A binder for this site on a nucleotidyltransferase domain-containing protein from Euryarchaeota faced a mixed chemical problem. Aromatic rings and aliphatic side chains lay among charged residues and exposed backbone groups, so the binder had to cover nonpolar surface without stranding polar atoms away from water.

The target sequence was: MRAKVLEKEEVLQKIGEVLSGFEEIDIGYVFGSFLKGEFEDIDVALLVSKSPSPYESMKFAMKVGREVERTLKYSFEIDVKILNSSPTYFQYEVIKNGKVVFCKDETKRIRYEAKVLSNYLDYKDTLDWIDKKLLARV

The starting minibinder, 63 residues forming two helices joined by a loop, was: SAAERRREIKGALAAVERFIAVRENDLRLIGPDYPNAKKMRRDVEKRLARLERQRAALRKKLQ

Modelled complex:
């Protein structure tokens, strides 16, 4: 394994190309320490078109990870997560701080990200309004 | 009006119940393999506690 770090944008482009070969993938993100200039691991998050079982998710994640590792000539450890079966807080972290490297359909991406924001935020103003107007009043 | 207030309380309860379901699902899914899992779980638990208090209070008003 080479200790030399590849150019970040070149690596992201190659990952996107690999992901584009899988019909199951709607959106691919790269996130985590690699975006901050670290080189040991690359974290990849995938939205897939049909939510798989936990076991099917693990198998698909491993399959995609091995293909990315092979394409990058085993220069990085690739960790793949399936967003469909991930906690809302993790999905939010990915869409907030990650970089899109593959997207099949921009309309689907906008809709997905809006849903994640809706689930993450709890709409604090709404909860505050409930407390002030419905629960605290005489 | 009393009818309008009752509709508002029912709508608020439905929203709170949806948020509770999301947070309960998050707790089932948060494992050690997610970054900042401890903080994430703590934040979810805090939000869930607020939501559960609101749900109980809203249900009481509908008695």
């Amino acid at each position: 394994m080479r200790a030399k770090v590849l150019e970040k944008e070149e690596v992201l482009q190659k990952i996107g190309e690999v992901l584009s070969g899988f019909e199951e993938i709607d959106i691919g993100y790269v996130f985590g320490s690699f975006l901050k200039g670290e080189f040991e691991d690359i974290d990849v998050a995938l939205l897939v078109s049909k939510s798989p079982s936990p076991y099917e998710s693990m198998k698909f994640a491993m399959k995609v990870g091995r293909e990315v590792e092979r394409t990058l000539k085993y220069s990085f450890e690739i960790d793949v997560k399936i967003l469909n079966s991930s906690p809302t807080y993790f999905q939010y972290e990915v869409i907030k701080n990650g970089k899109v490297v593959f997207c099949k359909d921009e309309t689907k991406r906008i809709r997905y990200e809006a849903k994640v924001l809706s689930n993450y935020l709890d709409y604090k103003d709404t909860l505050d309004w409930i407390d002030k107007k419905l629960l605290a009043r005489v | 009006s009393a009818a309008e207030r009752r509709r508002e309380i029912k709508g608020a309860l439905a929203a709170v119940e949806r948020f509770i379901a999301v947070r309960e699902n998050d707790l089932r899914l948060i494992g050690p393999d997610y970054p900042n899992a401890k903080k994430m779980r703590r934040d979810v638990e805090k939000r869930l506690a607020r939501l559960e208090r609101q749900r109980a209070a809203l249900r009481k008003k509908l008695q």

All structures and binding effects described here were computed, not measured, and may be mistaken. Each mutant was made by swapping binder residues in the parent sequence, meaning the best design up to that point.

## Mutant 1: Asn25Arg/Met40Gln/Gln54Asn

Asn25, in the binder's first helix, had no steady partner. In the second helix, Met40 rested on target Tyr89 and Phe90, while Gln54 touched target Leu135 and hydrogen-bonded to Asp131 and the Leu127 backbone. When binding was modelled, the result was a gain over the starting design, and all three swaps were carried forward.

Arg25 hydrogen-bonded to the backbone of target Asn84, Gln40 kept only Tyr89, and Asn54 scarcely reached the target. The binder's loop gained contacts with target Tyr89, although binder Arg23 lost its salt bridge to target Asp122. No single swap could be credited.

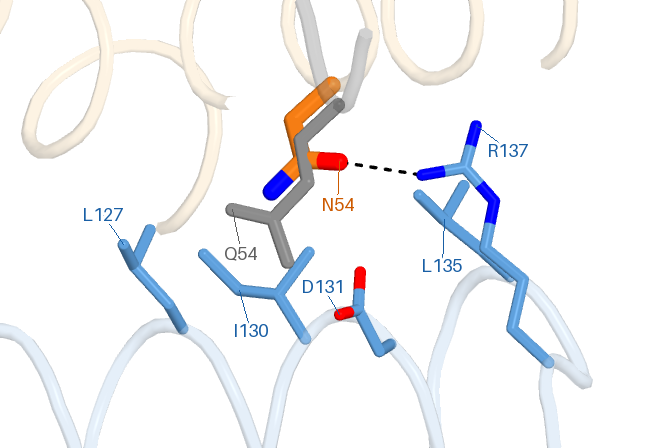
Gln54Asn is shown near target Leu127, Asp131 and Leu135, with the old side chain gray, the new one orange and target residues blue. The close-ups each come from a single predicted structure, whose polar contacts are dashed; the text goes by what most predictions agree on, which may be fewer bonds.

## Mutant 2: Asp26Tyr

Asp26, in the first helix, lay against target Pro87 and Thr88 and hydrogen-bonded to both the backbone and side chain of Thr88. The mutant was predicted to bind far less tightly than the parent sequence and was discarded. It could not be placed reliably on the target. A compact carboxylate can accept hydrogen bonds from an amide and a neighboring hydroxyl together, an arrangement that a bulky phenol probably could not reproduce.

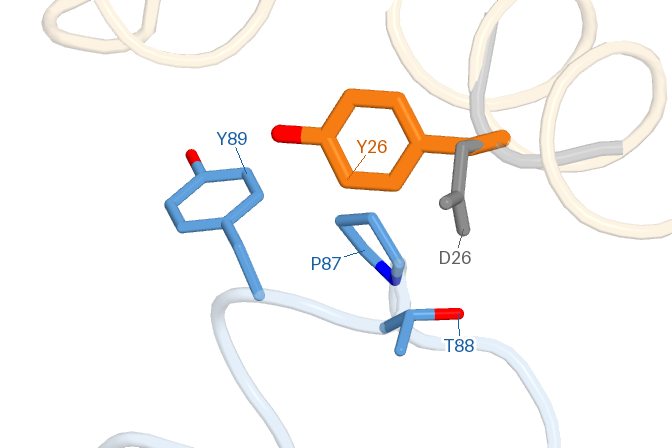
Asp26Tyr is laid onto the earlier design's pose beside target Pro87, Thr88 and Tyr89.

## Mutant 3: Pro35Tyr

Loop residue Pro35 touched target Phe90, and its backbone hydrogen-bonded to target Tyr89. The swap likely made a looser binder, according to the prediction, so proline stayed. Tyr35 reached target Phe31, Gly32 and Asp43 as well as Phe90, but the bond to Tyr89 disappeared, as did first-helix contacts with target Asn84 and Asn119. The added surface may have come at the cost of a loop shape that seated the rest of the binder.

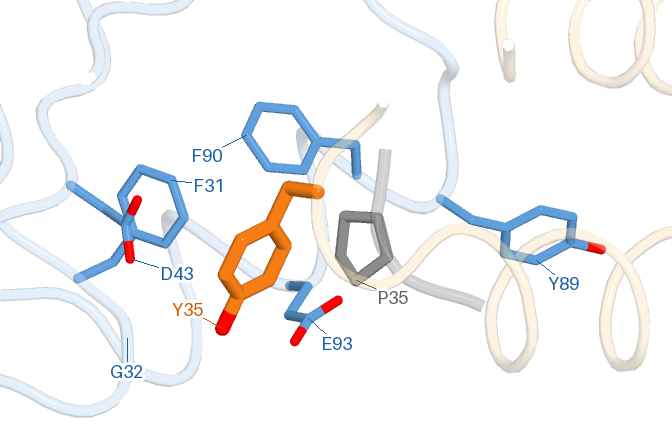
Pro35Tyr is shown with target Phe31, Gly32, Asp43, Tyr89 and Phe90.

## Mutant 4: Ala37Pro

Ala37, near the start of the second helix, only grazed target Tyr89. Computed binding showed a gain over the parent sequence, and the swap was kept. Pro37 made no more contact than alanine had, so the interface offered no explanation. Proline restricts the backbone and is often well tolerated in the first turn of a helix, where it may have steadied the exit from the loop.

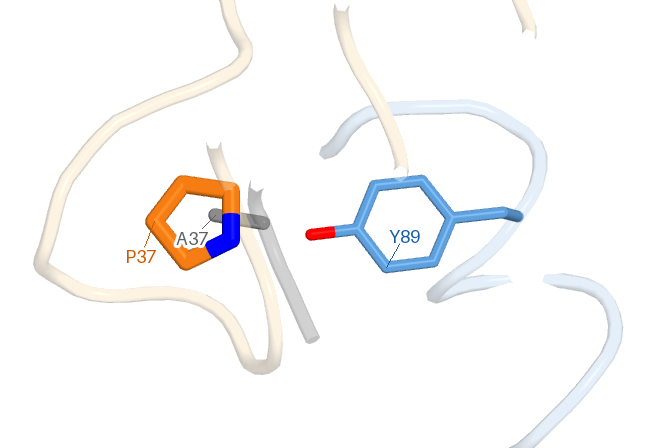
Ala37Pro is shown beside target Tyr89.

## Mutant 5: Gln40Glu

Gln40 lay against target Tyr89. The mutant was expected to bind about as tightly as the parent sequence, which was retained. Glu40 touched the same ring, while binder Leu29 lost contact with target Ser86. Glutamine and glutamate have nearly the same shape, and the added charge apparently mattered little here.

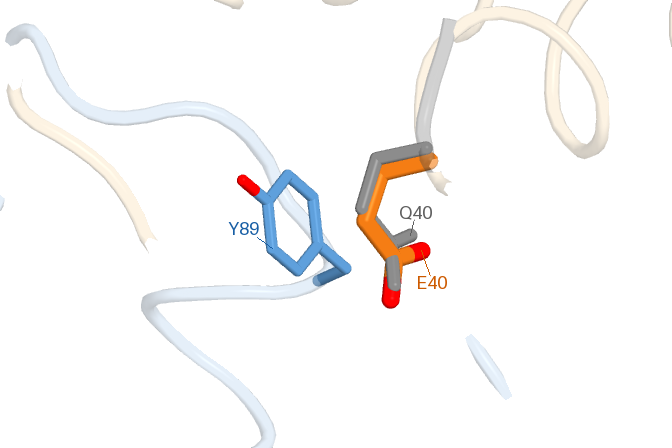
Gln40Glu is shown against target Tyr89.

## Mutant 6: Lys61Ile

Near the end of the second helix, Lys61 rested on target Leu135. The swap was predicted to make a much looser binder and was dropped. No dependable model of the complex emerged, leaving the cause uncertain. Lysine can pack through its long, flexible hydrocarbon stem, and the shorter, branched isoleucine may have fitted poorly despite being more hydrophobic.

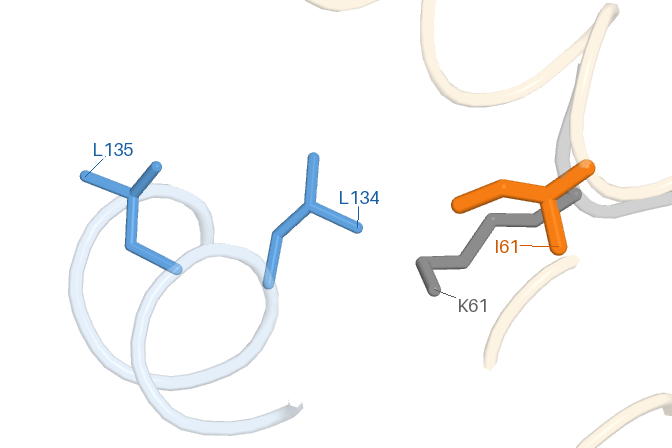
Lys61Ile is shown near target Leu134 and Leu135.

## Mutant 7: Ile9Glu/Phe19Arg/Leu51Gln

In the first helix, Ile9 touched target Leu134, and Phe19 touched target Tyr123 and Thr126. From the second, Leu51 met target Tyr123 and Leu127. The modelled result was a large loss of binding, and the parent sequence stood. The mutant had no convincing bound position. Placing charged or polar groups along this nonpolar face probably spoiled packing against the target, and perhaps between the binder's helices, but the three effects could not be separated.

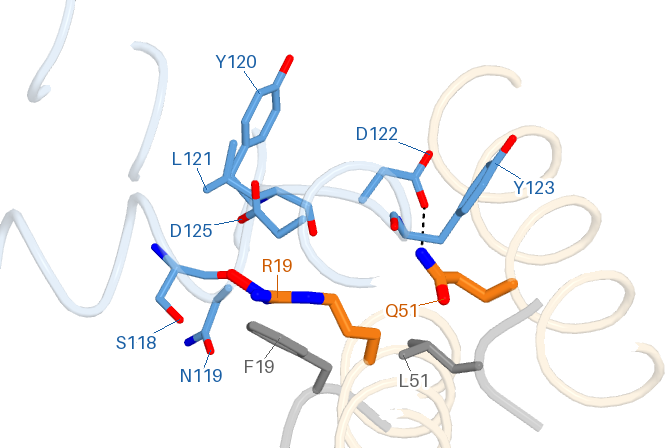
Phe19Arg and Leu51Gln are shown with target Asn119, Tyr120, Asp122 and Tyr123.

## Mutant 8: Ile30Phe

Ile30, in the loop, contacted both Pro87 and Tyr89 of the target. The modelled complex held together less tightly than that of the parent sequence, so isoleucine remained. Phe30 kept the contact with Tyr89 but lost Pro87. A branched aliphatic group seemed to fit between those two rings better than a larger, flat one.

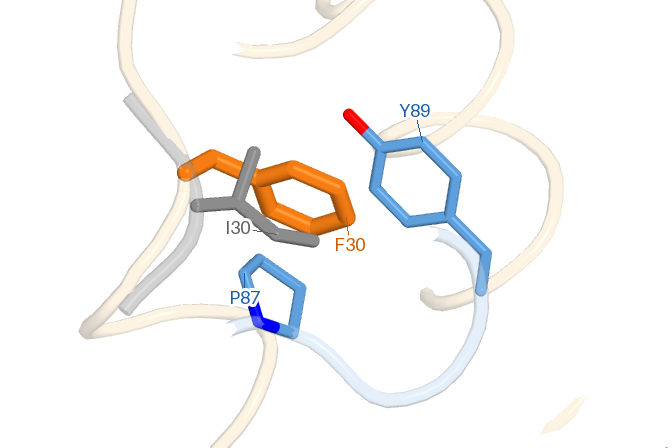
Ile30Phe is shown with target Pro87 and Tyr89.

## Mutant 9: Ala15Arg

Ala15, in the first helix, made only glancing contact with target Thr126. By prediction, arginine made the binder far looser, and it was not adopted. The bound arrangement was too uncertain to interpret. A small residue with little contact may still face a confined space, and there was plausibly no room here for a long, charged side chain.

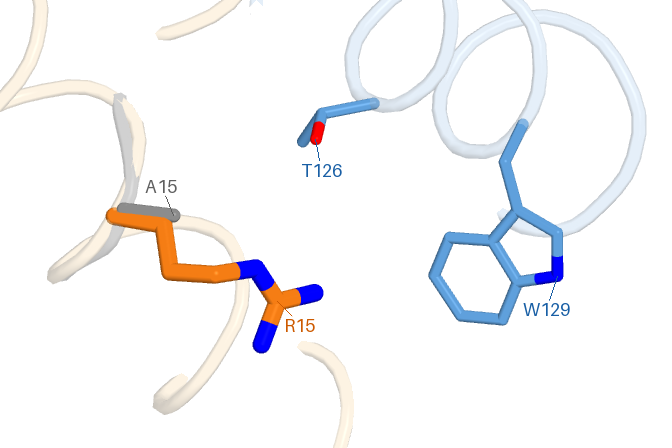
Ala15Arg is laid onto the earlier design's pose near target Thr126 and Trp129.

## Mutant 10: Arg25Asn

This swap restored the starting residue where Arg25 hydrogen-bonded to the backbone of target Asn84. Predicted binding came out roughly level with the parent sequence, which kept its arginine. Asn25 made no lasting contact, so that hydrogen bond appeared to be worth little, perhaps because water could replace it. The gain in the first mutant therefore more probably involved position 40 or 54.

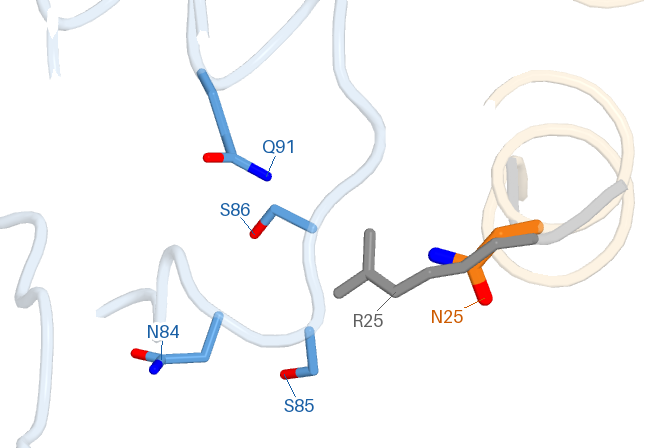
Arg25Asn is shown near target Asn84, Ser85, Ser86 and Gln91.

## Mutant 11: Arg25Phe/Leu29Met/Tyr34Ser

Arg25 bonded to the target's Asn84 backbone, and Leu29, at the end of the first helix, covered target Ser85, Ser86 and Pro87. Loop residue Tyr34 nestled among target Lys81, Ser86, Pro87 and Phe90 and hydrogen-bonded to Ser86. The mutant was computed to bind far less tightly than the parent sequence and was set aside. No trustworthy complex was obtained. Shrinking the well-surrounded tyrosine to serine was a plausible cause, though either companion swap could have contributed.

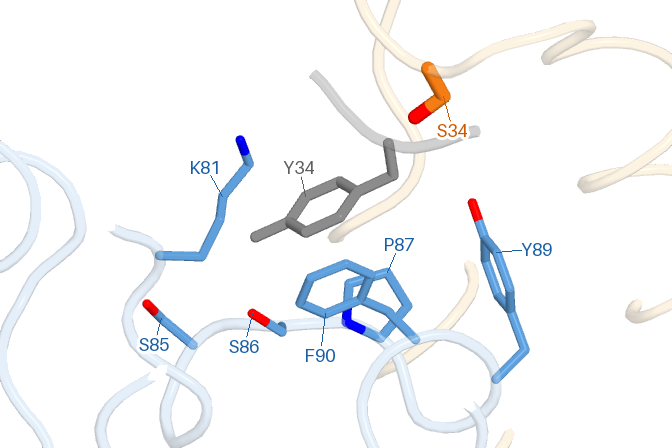
Tyr34Ser is laid onto the earlier design's pose among target Lys81, Ser86, Pro87 and Phe90.

## Mutant 12: Leu29Glu/Arg50Gln/Leu51Phe

Leu29 lay along target Ser85 to Pro87. In the second helix, Arg50 touched target Leu127 and formed salt bridges with Asp128 and Asp131, while Leu51 met target Tyr123 and Leu127. Together the swaps were expected to loosen binding greatly, and none was kept. Without a reliable structure, several explanations remained open: glutamate put a charge on a packing surface, glutamine could not form salt bridges, and phenylalanine may have crowded its neighbors.

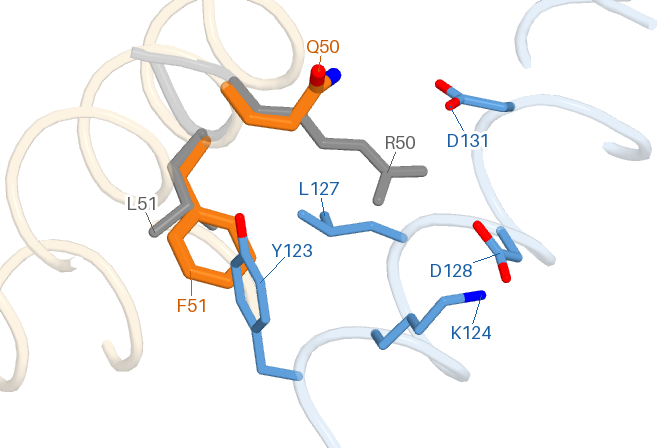
Arg50Gln and Leu51Phe are laid onto the earlier design's pose near target Tyr123, Leu127, Asp128 and Asp131.

## Mutant 13: Phe19Asn/Arg23His/Ala57Gly

Phe19 rested on target Tyr123 and Thr126, and Arg23, one helical turn along, hydrogen-bonded to the backbone of target Asn119. Ala57, in the second helix, touched target Leu135. The calculation gave a loss of binding relative to the parent sequence, which stayed unchanged. Neither Asn19 nor His23 held a steady contact, and Gly57 only brushed target Leu135 and Arg137. Lost nonpolar packing and glycine's tendency to destabilize helices were both possible causes.

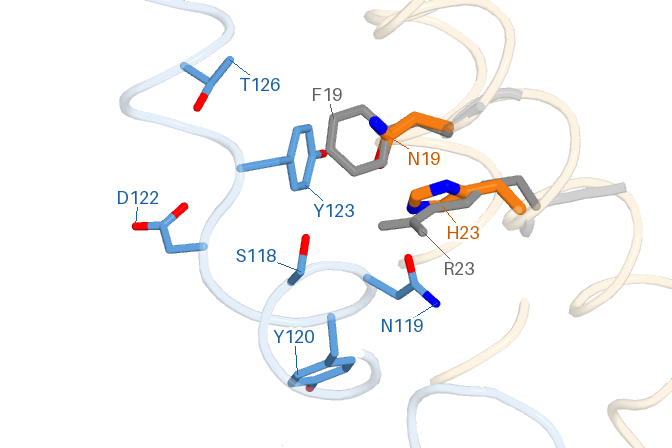
Phe19Asn and Arg23His are shown with target Asn119, Asp122, Tyr123 and Thr126.

## Mutant 14: Tyr34Asn

Tyr34, with its hydrogen bond to target Ser86 and its contacts with Lys81, Pro87 and Phe90, was here replaced alone. The predicted complex was far weaker than that of the parent sequence, and tyrosine was retained. Asn34 touched only target Pro87. Although asparagine can form hydrogen bonds, it apparently lacked the reach and broad surface needed to span this patch.

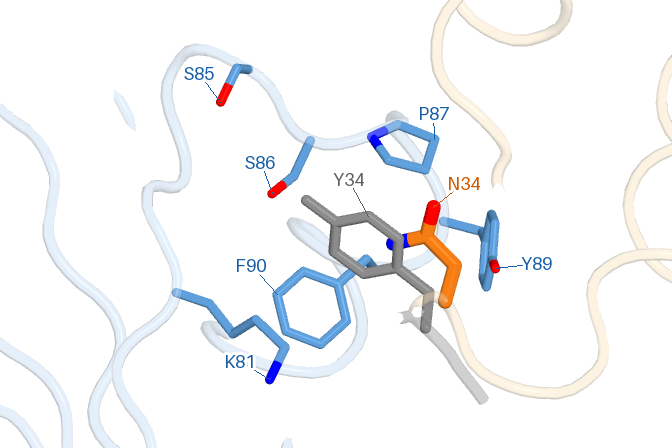
Tyr34Asn is shown among target Lys81, Ser86, Pro87 and Phe90.

## Mutant 15: Leu29Asp

Leu29 covered the target loop at Ser85, Ser86 and Pro87. Modelling indicated that this swap made a far looser binder, so it was rejected. No bound position could be assigned with confidence. Aspartate resembles leucine in its branching but is costly to remove from water, and these uncharged target residues probably offered little compensation.

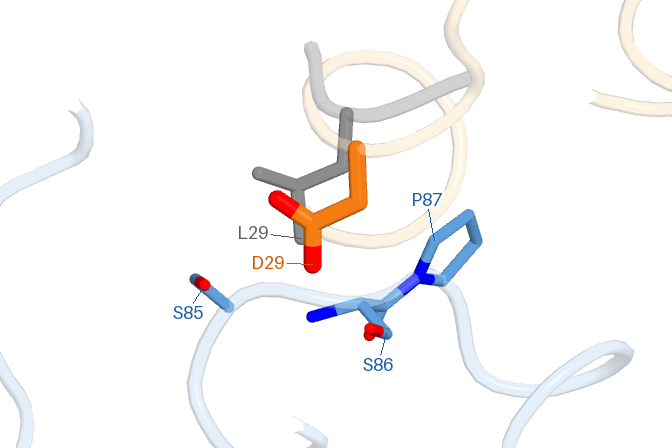
Leu29Asp is laid onto the earlier design's pose beside target Ser85, Ser86 and Pro87.

## Mutant 16: Tyr34Asn/Arg47Leu/Ala57Arg

Tyr34 occupied the patch around target Pro87, and Ala57 touched target Leu135. Arg47, in the second helix, hydrogen-bonded to the backbone of target Tyr120 and engaged target Tyr123 through packing and its own backbone. The result was a large loss in predicted binding, and the parent sequence stood. The complex could not be modelled reliably. Tyr34Asn had been very damaging alone and could have sufficed, so little could be learned about the other two swaps.

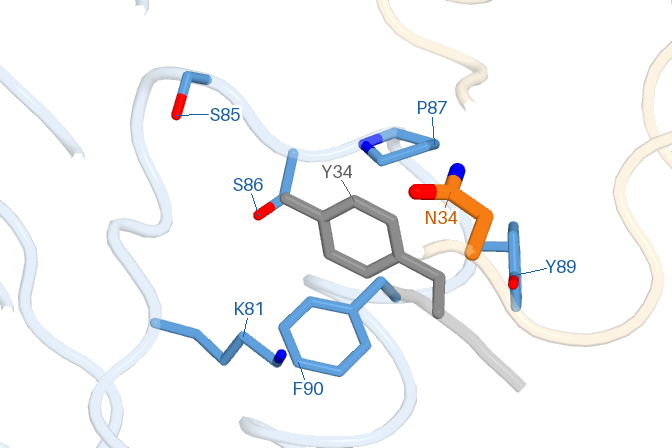
Tyr34Asn is shown with target Lys81, Ser86, Pro87, Tyr89 and Phe90.

## Mutant 17: Phe19Thr/Tyr34Ile/Asn54Asp

Phe19 met target Tyr123 and Thr126, Tyr34 spanned the patch around target Pro87, and Asn54 by now hydrogen-bonded to target Asp131. The mutant was predicted to bind much less tightly than the parent sequence and was not carried forward. Its placement was uncertain. Both aromatic rings had given way to smaller, branched groups, and Asp54 may have repelled target Asp131, but the share of each swap was unknown.

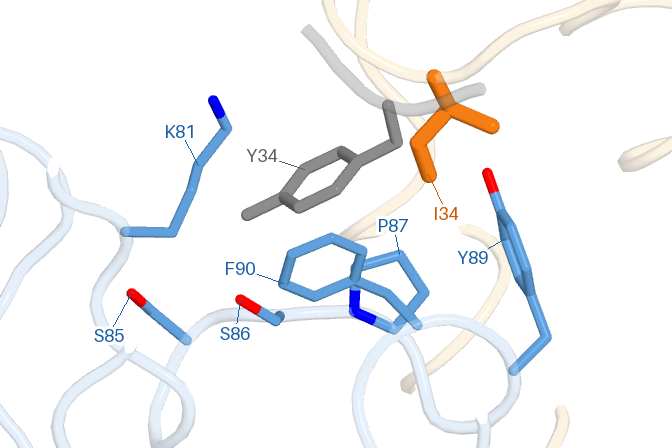
Tyr34Ile is laid onto the earlier design's pose among target Lys81, Ser86, Pro87 and Phe90.

## Mutant 18: Arg23His

Arg23 hydrogen-bonded to the backbone of target Asn119. The swap likely made a tighter binder, by prediction, and it entered the parent sequence. His23 hardly touched Asn119, but binder Phe19 now rested on that residue, and the backbone of binder Asp33 gained a hydrogen bond to target Lys81. The shorter side chain may have let the binder settle more closely. Since the same swap was present in mutant 13, the loss there probably involved Phe19Asn, Ala57Gly or both.

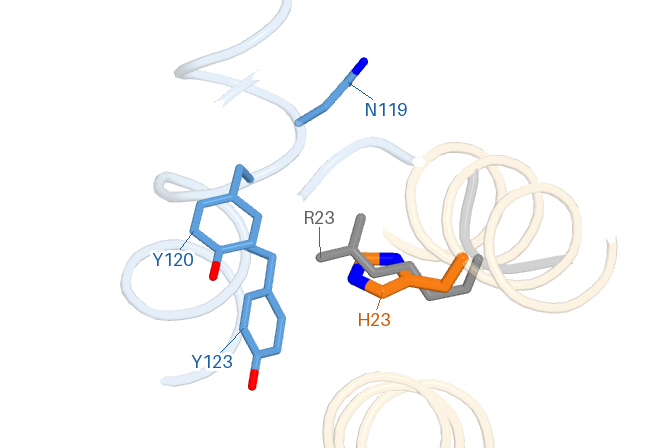
Arg23His is shown near target Asn119, Tyr120 and Tyr123.

## Mutant 19: Val22Ile/Leu29Lys/Gln40Met

Val22, in the first helix, touched target Asn119, Leu29 covered target Ser85 to Pro87, and Gln40 lay on target Tyr89. Computed binding showed a loss relative to the parent sequence, and the swaps were dropped.

Ile22 shifted to target Thr88, and Met40 stayed on Tyr89. Lys29 touched target Ser85 and Pro87 and bonded to the Ser85 backbone, its hydrocarbon stem perhaps standing in for leucine as aspartate could not. Despite new contacts elsewhere, binder Arg18 and Phe19 let go of target Asn119, and Arg25 lost target Asn84. The first helix may have been displaced, though no one swap could be blamed.

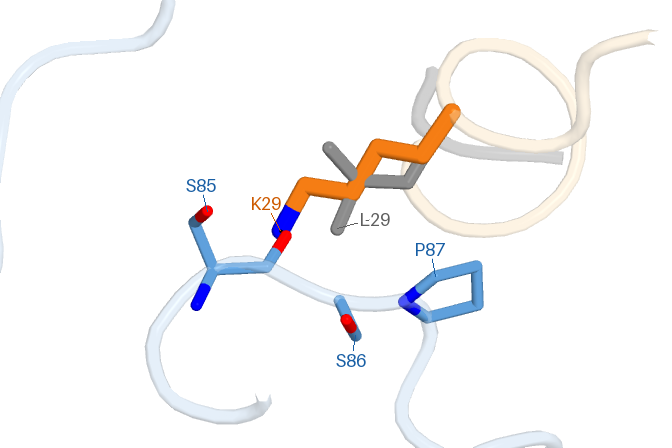
Leu29Lys is shown beside target Ser85, Ser86 and Pro87.

## The final design and the needs of the site

The best design overall was mutant 18, with the sequence: SAAERRREIKGALAAVERFIAVHERDLRLIGPDYPNPKKQRRDVEKRLARLERNRAALRKKLQ

It carried Arg23His/Asn25Arg/Ala37Pro/Met40Gln/Gln54Asn and was predicted to bind far better than the starting design, with a confidently modelled interface.

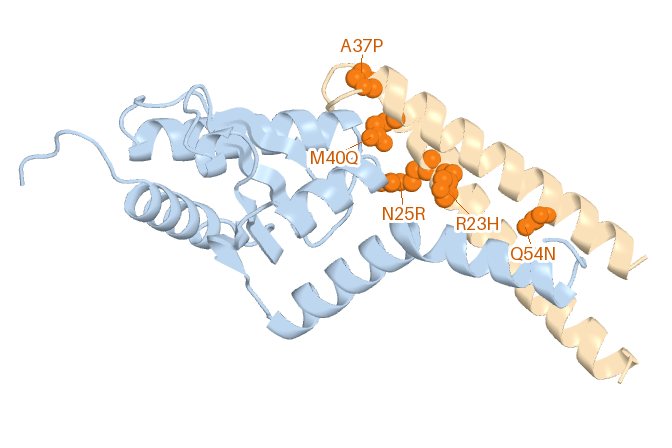
The whole final complex is shown with the target pale blue, the binder pale orange and the side chains that differ from the start as orange spheres.

The predictions favored a binder that closely fitted the target segment from Ser85 to Phe90. Single swaps supported a short hydrogen-bond acceptor at binder position 26, aliphatic side chains at 29 and 30, tyrosine at 34 and proline at 35. Proline also helped at 37, probably through backbone shape, and histidine was preferred to arginine at 23. Position 25 accepted arginine or asparagine, and position 40 glutamine or glutamate.

Along target Tyr123 to Leu135, the favored design presented a nonpolar face built from Ile9, Ala12, Phe19, Leu51, Ala57, Leu58 and the stem of Lys61. Beside it, binder Arg47 bonded to the target backbone, Arg50 paired with target Asp128 and Asp131, and Asn54 bonded to target Asp131 and Arg137. Evidence for these individual residues was weaker, because most were changed only in groups or not at all.

The predictions disfavored aromatic replacements at binder positions 26, 30 and 35, arginine at 15, isoleucine at 61, an acidic residue at 29, smaller side chains at 34, and groups of polar swaps across the nonpolar face. They favored keeping the close-fitting contacts intact while adjusting the residues around them.